# Reshaping a minibinder against adenosylcobinamide kinase

The target is adenosylcobinamide kinase from Eubacteriales, possibly just one domain of it: MVKSNDVDTAEEKVQRKNHDINNSGRKSAEEKTMILITGGAFQGKSEMAKQLYFAQENGKEPLILEGKTEEMELLKKADIILHFHLWIRSLLEEGKDPYAMTEQLLKANPRVLITMNQMGCGIVPMDAFDRKYRETVGRIGCLLAKQAQEAYLVNCGIAKRLK

The starting design is a helical minibinder of 83 residues: SSALKRQLLIAVKGRLVFAIKKGNEEIAEEARSLLALVEASKDPAKIEKAMAKQQILNATVNDEDEEVLLEHLKELAEIFRSN

Backbone model:
Amino acid sequence: MVKSNDVDTAEEKVQRKNHDINNSGRKSAEEKTMILITGGAFQGKSEMAKQLYFAQENGKEPLILEGKTEEMELLKKADIILHFHLWIRSLLEEGKDPYAMTEQLLKANPRVLITMNQMGCGIVPMDAFDRKYRETVGRIGCLLAKQAQEAYLVNCGIAKRLK
Amino acid sequence: SSALKRQLLIAVKGRLVFAIKKGNEEIAEEARSLLALVEASKDPAKIEKAMAKQQILNATVNDEDEEVLLEHLKELAEIFRSN
Repeated sequence: MVKSNDVDTAEEKVQRKNHDINNSGRKSAEEKTMILITGGAFQGKSEMAKQLYFAQENGKEPLILEGKTEEMELLKKADIILHFHLWIRSLLEEGKDPYAMTEQLLKANPRVLITMNQMGCGIVPMDAFDRKYRETVGRIGCLLAKQAQEAYLVNCGIAKRLK
Repeated sequence: SSALKRQLLIAVKGRLVFAIKKGNEEIAEEARSLLALVEASKDPAKIEKAMAKQQILNATVNDEDEEVLLEHLKELAEIFRSN
């Protein structure tokens, strides 16, 4: 688990000296990045997200929110966002920009754990909206994976680390 | 194709594991039955039809909706039982 550890470690040392607190003031967002949990429907992603959360945070109950229909202000506070693909779908149905909304969310909530259904079957949807939705989920999935410190593919309740 | 059949088997096996962990024996029974039907199938058109329904499920479902899962498994099984 060595993504950005050198950067995180350096900032912790600087924070101990109080010197960088005076210079930076933005220490907490840099220590950890989000975790992405992908896989098909009903493969165990929600349980895996909970397991990963409790491996990090003993004794604190996570705020777990469903992506669909939740307002941005609530998602900014979530520890775990389930079914992020449904939030993307709702944004597209509302005529909102899911790329801009995702970037805004991750900036405000950089440590969140996100589950997302994988759309990777070889059959192309006939409906134009469904094609756009599938493409958007795929592209945002790439953005999330790029930002994530850790990314997992869950099959049959077993997580395989991708990053 | 055999790649689609393999993908379908993985998905149904995962749903069996999900059902066992939830203690939902009705879903587990349907998933076991469906695994046997898919494994025995030699009909590529049935595999493609089942995969199309699975794609819709992946796009539209939250993983907490056990009743949708049960209905989905029954719909898939019907594909393989029909002529």

The site is built largely from target loops. One runs from Gly40 to Gly44, with the ring of Phe42 in the middle, and leads into helical Lys45 and Ser46. Another follows Asn117 and includes Met119, Cys121, Ile123 and Val124. Glu66, His83, His85, Tyr133, Asn155 and Cys156 also line the site. The binder meets this surface with helices 1, 3 and 4 and the loop after helix 3.

Every structure and binding effect described here is a computational prediction, not a measurement. Each variant is built on the best design so far, called the reference, and compared with it. All substitutions are in the binder.

1. With Val61Ile, predicted binding moves downward from the reference. In the binder's loop, valine rests against target Phe42 and hydrogen bonds through its backbone to target His85. Isoleucine does both too, while binder Arg15 loses its hydrogen bond to the backbone of target Ala41. The extra carbon may nudge the binder out of position, but the local contacts give no clear explanation.

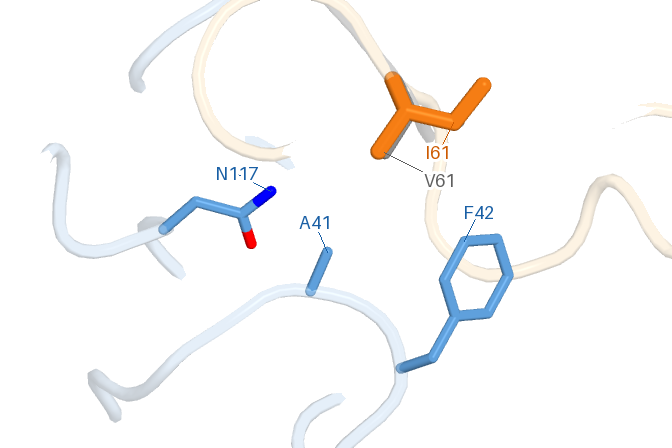
Val61Ile near target Ala41, Phe42 and Asn117, with the old side chain in gray, the new one in orange and target residues in blue. Throughout, dashed lines are the polar contacts of just the one model drawn; the discussion ignores those that don't recur across predictions.

2. When Gln7Leu + Leu57Ile is introduced, modelled binding weakens. Gln7 in helix 1 only grazes target Cys121, and leucine finds no lasting partner. In helix 3, Leu57 covers target Ala41 and Phe42, whereas isoleucine keeps only Phe42. The binder's Arg15 bond is lost again. Branching next to the backbone may fit poorly at 57, though either substitution could be responsible.

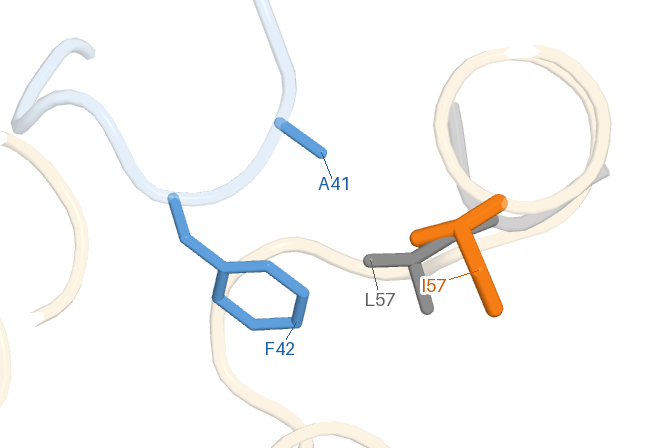
Leu57Ile beside target Ala41 and Phe42.

3. The Ala59Thr variant seems, by prediction, to bind less strongly than the reference. Threonine preserves this helix 3 position's contacts with target Met119 and Tyr133, including a backbone hydrogen bond to the latter. Elsewhere, binder Leu57 and Arg15 both lose their hold on target Ala41. A larger, branched residue may shift the helix enough to disturb its neighbors.

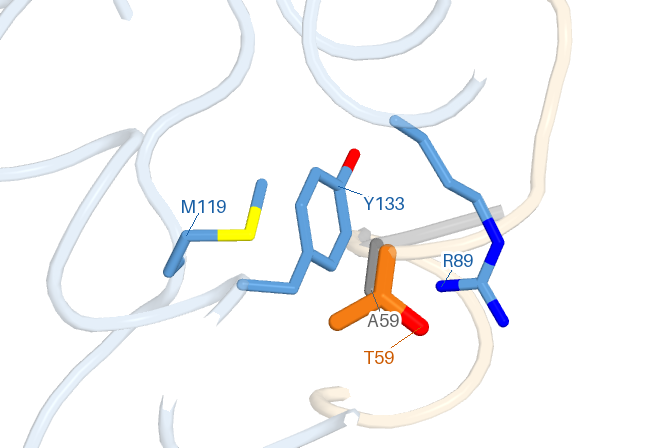
Ala59Thr with target Arg89, Met119 and Tyr133.

4. Computed engagement of the target is essentially unchanged by Gln55Lys + Glu64Phe. Gln55 in helix 3 lies against target Ile123 and hydrogen bonds to its backbone, while lysine bonds to the backbone of Cys121 instead. In the binder's loop, Glu64 skims target Phe42 and Ser46, and phenylalanine settles against Ser46, Leu82 and His83. The added aromatic contact brings no net gain in this pairing.

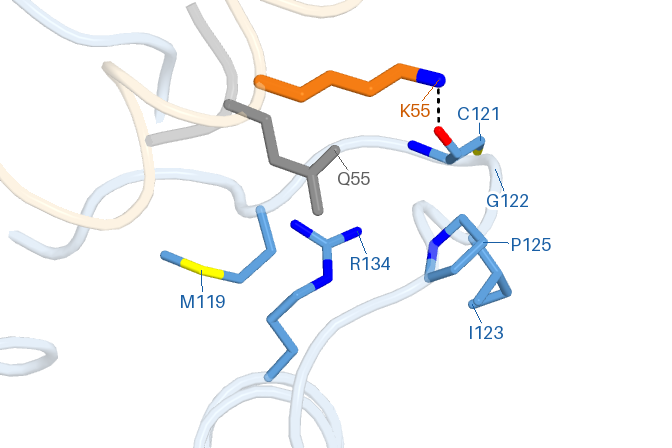
Gln55Lys among target Met119, Cys121, Gly122, Ile123, Pro125 and Arg134.

5. In silico, Arg15Gln improves affinity over the reference. Arginine reaches from helix 1 to touch target Phe42 and bond to the Ala41 backbone, while glutamine only brushes Ala41, Phe42 and Gln43. The contacts do not explain the gain, although a shorter, neutral side chain may be easier to accommodate. Losing the arginine's bond is therefore a doubtful explanation for the earlier setbacks. Arg15Gln is carried forward.

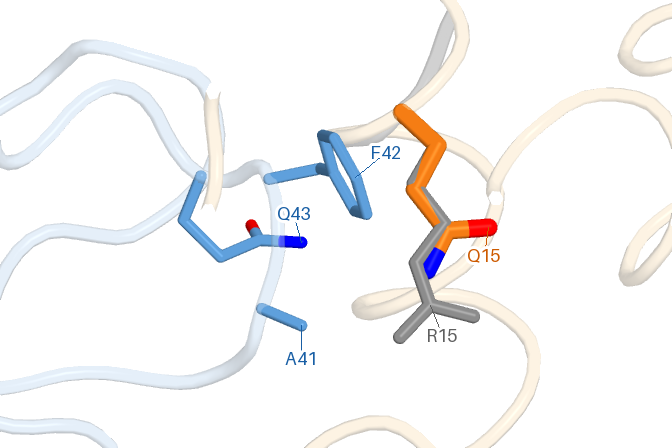
Arg15Gln next to target Ala41, Phe42 and Gln43.

6. Ala11Gly + Asp63Asn + Glu64Arg yields a far looser binder in the model. Glycine keeps the backbone hydrogen bond from helix 1 to target Gln43. Asp63, in the binder's loop, forms a salt bridge with target Lys45 and a hydrogen bond to the Phe42 backbone. Asparagine loses both, bonding to Ser46 and leaning on Phe42 instead. Arg64 scarcely reaches target Glu66, and binder Asn62 loses its bond to that residue. The missing charge at 63 is a plausible cause, but glycine can also destabilize a helix, and the effects are not separated.

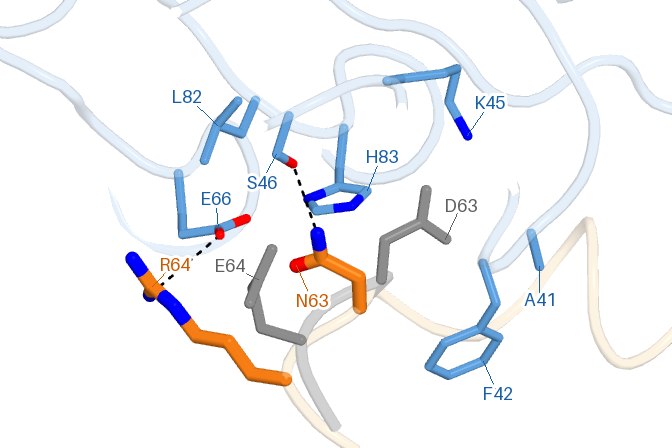
Asp63Asn and Glu64Arg with target Ala41, Phe42, Lys45, Ser46, Glu66, Leu82 and His83.

7. Per the model, binding falls after Gln55Leu + Ala59Ile. In this reference, Gln55 touches target Gly120 and Ile123 and hydrogen bonds to the Cys121 backbone. Leucine keeps the nonpolar contacts but cannot make that bond. Ile59 adds contact with target Tyr133. Nearby, binder Asn58 loses its bond to the target's Gln118 backbone, while binder Val61 gains one to Asn117. Both lost polarity at 55 and crowding at 59 could contribute.

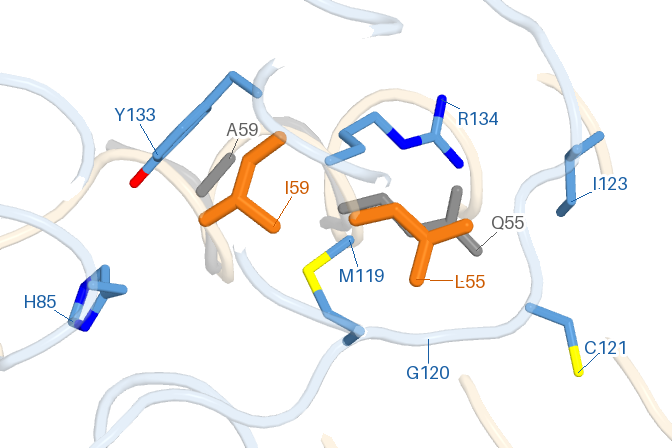
Ala59Ile and Gln55Leu among target His85, Met119, Gly120, Cys121, Ile123, Tyr133 and Arg134.

8. When Gln55Lys is introduced alone, predicted binding stays about the same. Lysine retains the hydrogen bond to the target's Cys121 backbone but gives up contact with Gly120 and Ile123, and binder Ala52 also leaves Ile123. This suggests that donating a bond to the backbone matters more here than nonpolar contact.

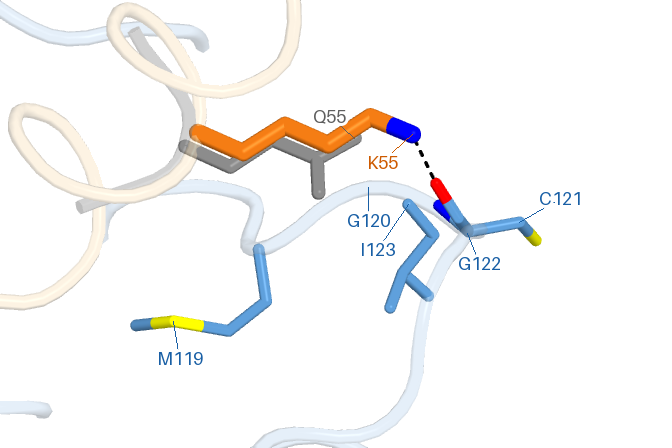
Gln55Lys alongside the target loop from Met119 to Ile123.

9. The Lys13His + Gln55Asn + Leu69Ala variant is expected to bind less strongly than the reference. Position 13 in helix 1 just grazes target Cys156 either way, and Ala69 in helix 4 still touches target Phe42, with less side chain to offer. Asn55 retains Gly120 but loses Ile123 and the Cys121 bond, probably for lack of reach. Binder Gln15 and Asp63 gain contact with Phe42, while Ala52 loses target Ile123 and Asn58 loses its Gln118 bond. The result fits a need for a long donor at 55 without isolating it.

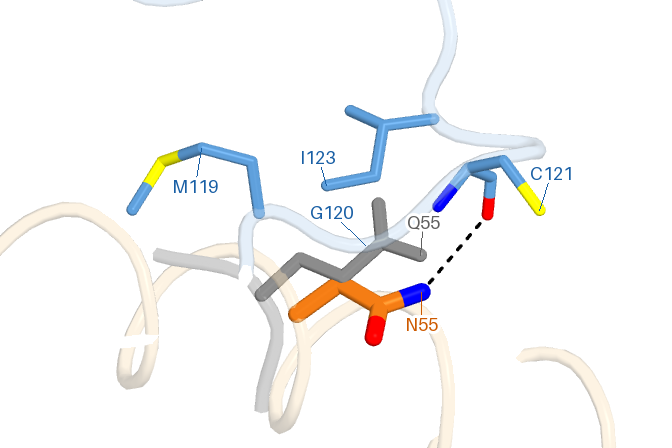
Gln55Asn near target Met119, Gly120, Cys121 and Ile123.

10. Modelled engagement holds steady with Thr60Leu. At the end of helix 3, threonine has only slight contact with target Leu86, while leucine lies against target Arg89. Meanwhile, binder Ala52 loses target Ile123, and binder Asn62 loses its bond to target Glu66. The gain and losses may cancel.

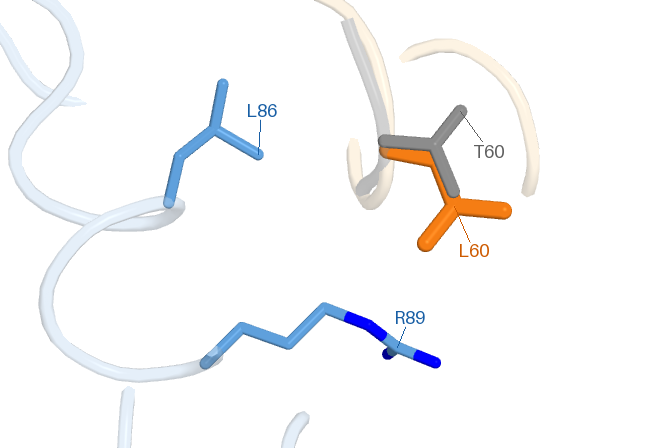
Thr60Leu with target Leu86 and Arg89.

11. The computed affinity of Phe18Trp + Asn62Gly improves over the reference. Tryptophan in helix 1 keeps the contact with target Phe42 and offers a broader ring. Glycine gives up the asparagine's bond to target Glu66 and its fit against His83, leaving only light contacts. Next door, binder Val61 trades contact with Phe42 for a backbone hydrogen bond to target Asn117. The larger ring, a more pliable loop or both may help. The pair is carried forward.

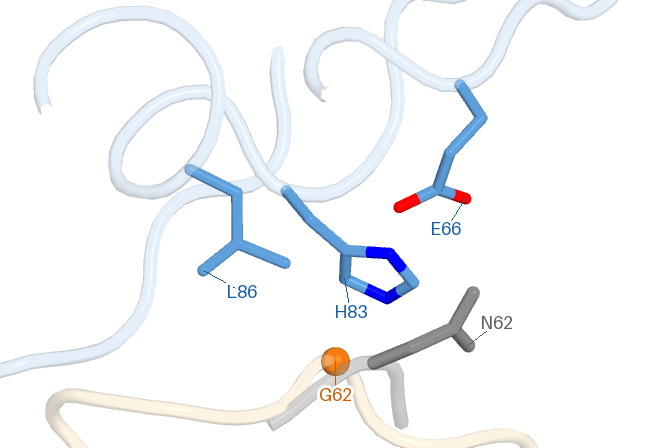
Asn62Gly beside target Glu66, His83 and Leu86.

12. Ile56Lys + Leu57Phe yields a binder predicted to match the reference. Ile56 in helix 3 has no consistent target partner, and lysine approaches target Asp130 without forming a salt bridge. Phenylalanine covers target Ala41 and Phe42 as leucine does. Binder Met51 and Gln55 pick up contacts with target Ile123 and Gly120, respectively, to no evident benefit.

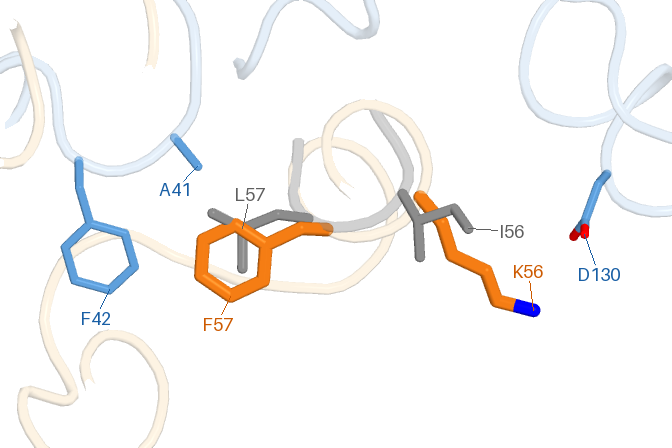
Leu57Phe and Ile56Lys with target Ala41, Phe42 and Asp130.

13. With Leu57Phe alone, predicted binding moves neither up nor down. The ring again spans target Ala41 and Phe42, and binder Gln55 again gains Gly120. Position 57 appears to accept either hydrophobic residue, perhaps because both cover Ala41, which isoleucine did not.

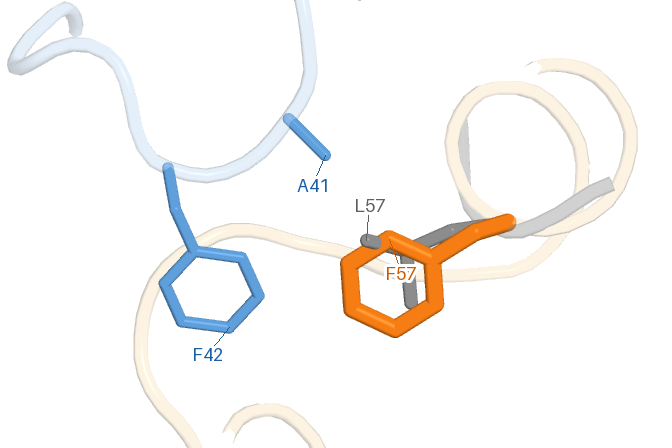
Leu57Phe against target Ala41 and Phe42.

14. When Ala45Glu + Leu57Phe + Glu64Asn is introduced, modelled binding is left essentially unchanged. Binder position 45 in helix 3 makes no stable target contact either way, and Phe57 behaves as before, again accompanied by the Gln55 contact with Gly120. In this reference, Glu64 hydrogen bonds to target Ser46, whereas asparagine bonds to Glu66. Exchanging one polar partner for another may be an even trade.

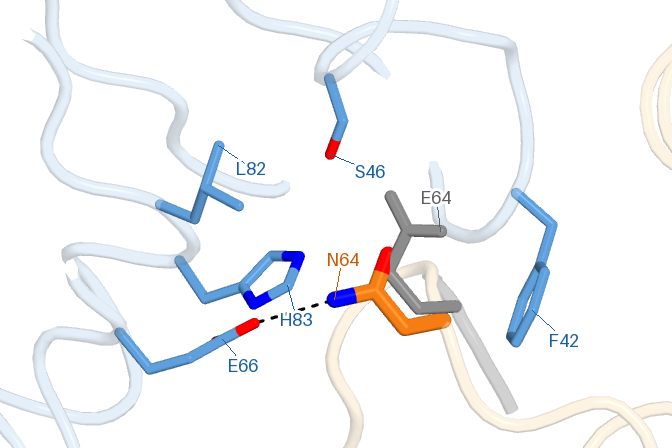
Glu64Asn with target Phe42, Ser46, Glu66, Leu82 and His83.

15. The Glu30Asn + Glu64Asn + Val68Ala variant appears in the model to bind more strongly than the reference. Asn64 again switches from target Ser46 to Glu66, while positions 30 in helix 2 and 68 in helix 4 have no regular target contact before or after. Binder Val61 regains target Phe42, and Gln55 gains Gly120. A neutral amide suits an acidic neighbor, but Asn64 was also in the previous variant, which did not improve. The other substitutions may act through the binder's own structure. All three are carried forward.

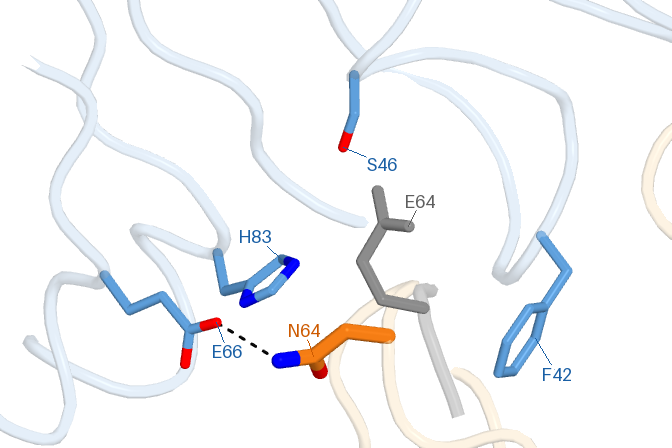
Glu64Asn among target Phe42, Ser46, Glu66 and His83.

16. Predicted engagement wanes with Lys13Phe + Asp63Gln. Phenylalanine makes firmer contact with target Cys156 than lysine does. Gln63 keeps the backbone bond to target His83, but loses the Lys45 salt bridge and its hold on Phe42. It lies against Glu66 instead, and binder Asn64 loses its bond there. As with Asn63, the likely cost is removing a carboxylate suited to both a lysine and a backbone donor, although Phe13 could contribute.

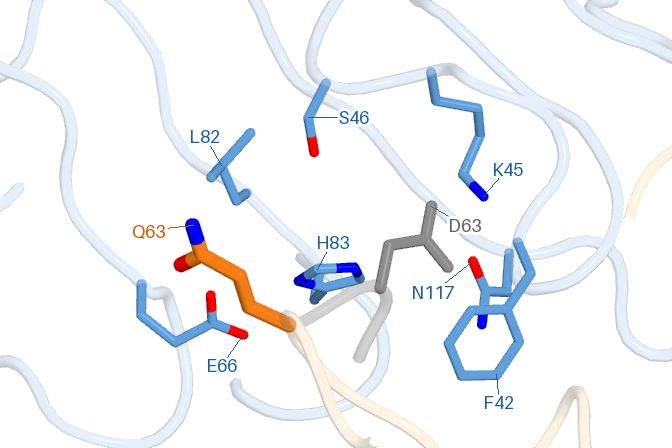
Asp63Gln with target Phe42, Lys45, Ser46, Glu66, Leu82, His83 and Asn117.

17. In silico, the affinity of Ala52Val is on par with the reference. Alanine in helix 3 touches target Val124, while valine touches Ile123 instead. One small hydrophobic contact seems to stand in for another.

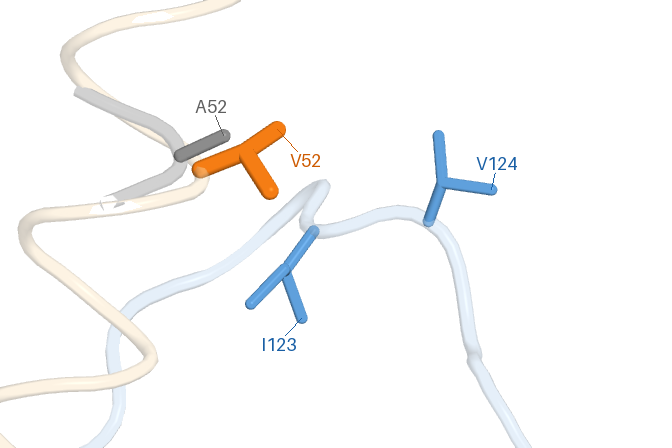
Ala52Val beside target Ile123 and Val124.

The best design overall is variant 15, which carries Arg15Gln + Phe18Trp + Glu30Asn + Asn62Gly + Glu64Asn + Val68Ala. It is predicted to bind far better than the starting design, and its modelled interface is a confident one.

Its sequence is: SSALKRQLLIAVKGQLVWAIKKGNEEIAENARSLLALVEASKDPAKIEKAMAKQQILNATVGDNDEEALLEHLKELAEIFRSN

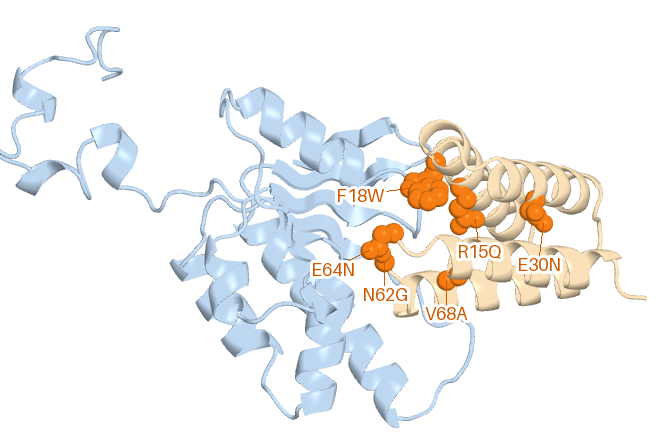
The final complex, with the target in pale blue, the binder in pale orange and side chains that differ from the start as orange spheres.

For this target, the predictions favor a hydrophobic surround for Phe42, supplied by binder Trp18, Leu57, Val61 and Leu69. Phenylalanine also serves at 57, but isoleucine fares worse at 61 and, in combination, at 57. At the edges, binder Ile10 meets target Asn155, the Ala11 backbone bonds to Gln43, and Ala52 touches Val124.

The favored polar contacts are an aspartate at binder position 63 for target Lys45 and the Phe42 backbone, and a long donor at 55, glutamine or lysine, for the Cys121 backbone. Binder Asn58, never varied, links to target Ala41, Asn117 and Gln118. Glutamine is preferred to arginine at 15, and alanine suits 59, against target Met119 and Tyr133. Gly62 and Asn64 belong to improved combinations, though, like Trp18, neither is shown to help alone.

The predictions argue against neutralizing binder position 63, putting branched bulk at 59, or leaving 55 unable to bond to the target backbone, though most of that evidence comes from combined substitutions. Adding hydrophobic bulk at 52, 60 or 64 brings no predicted gain in the variants tried.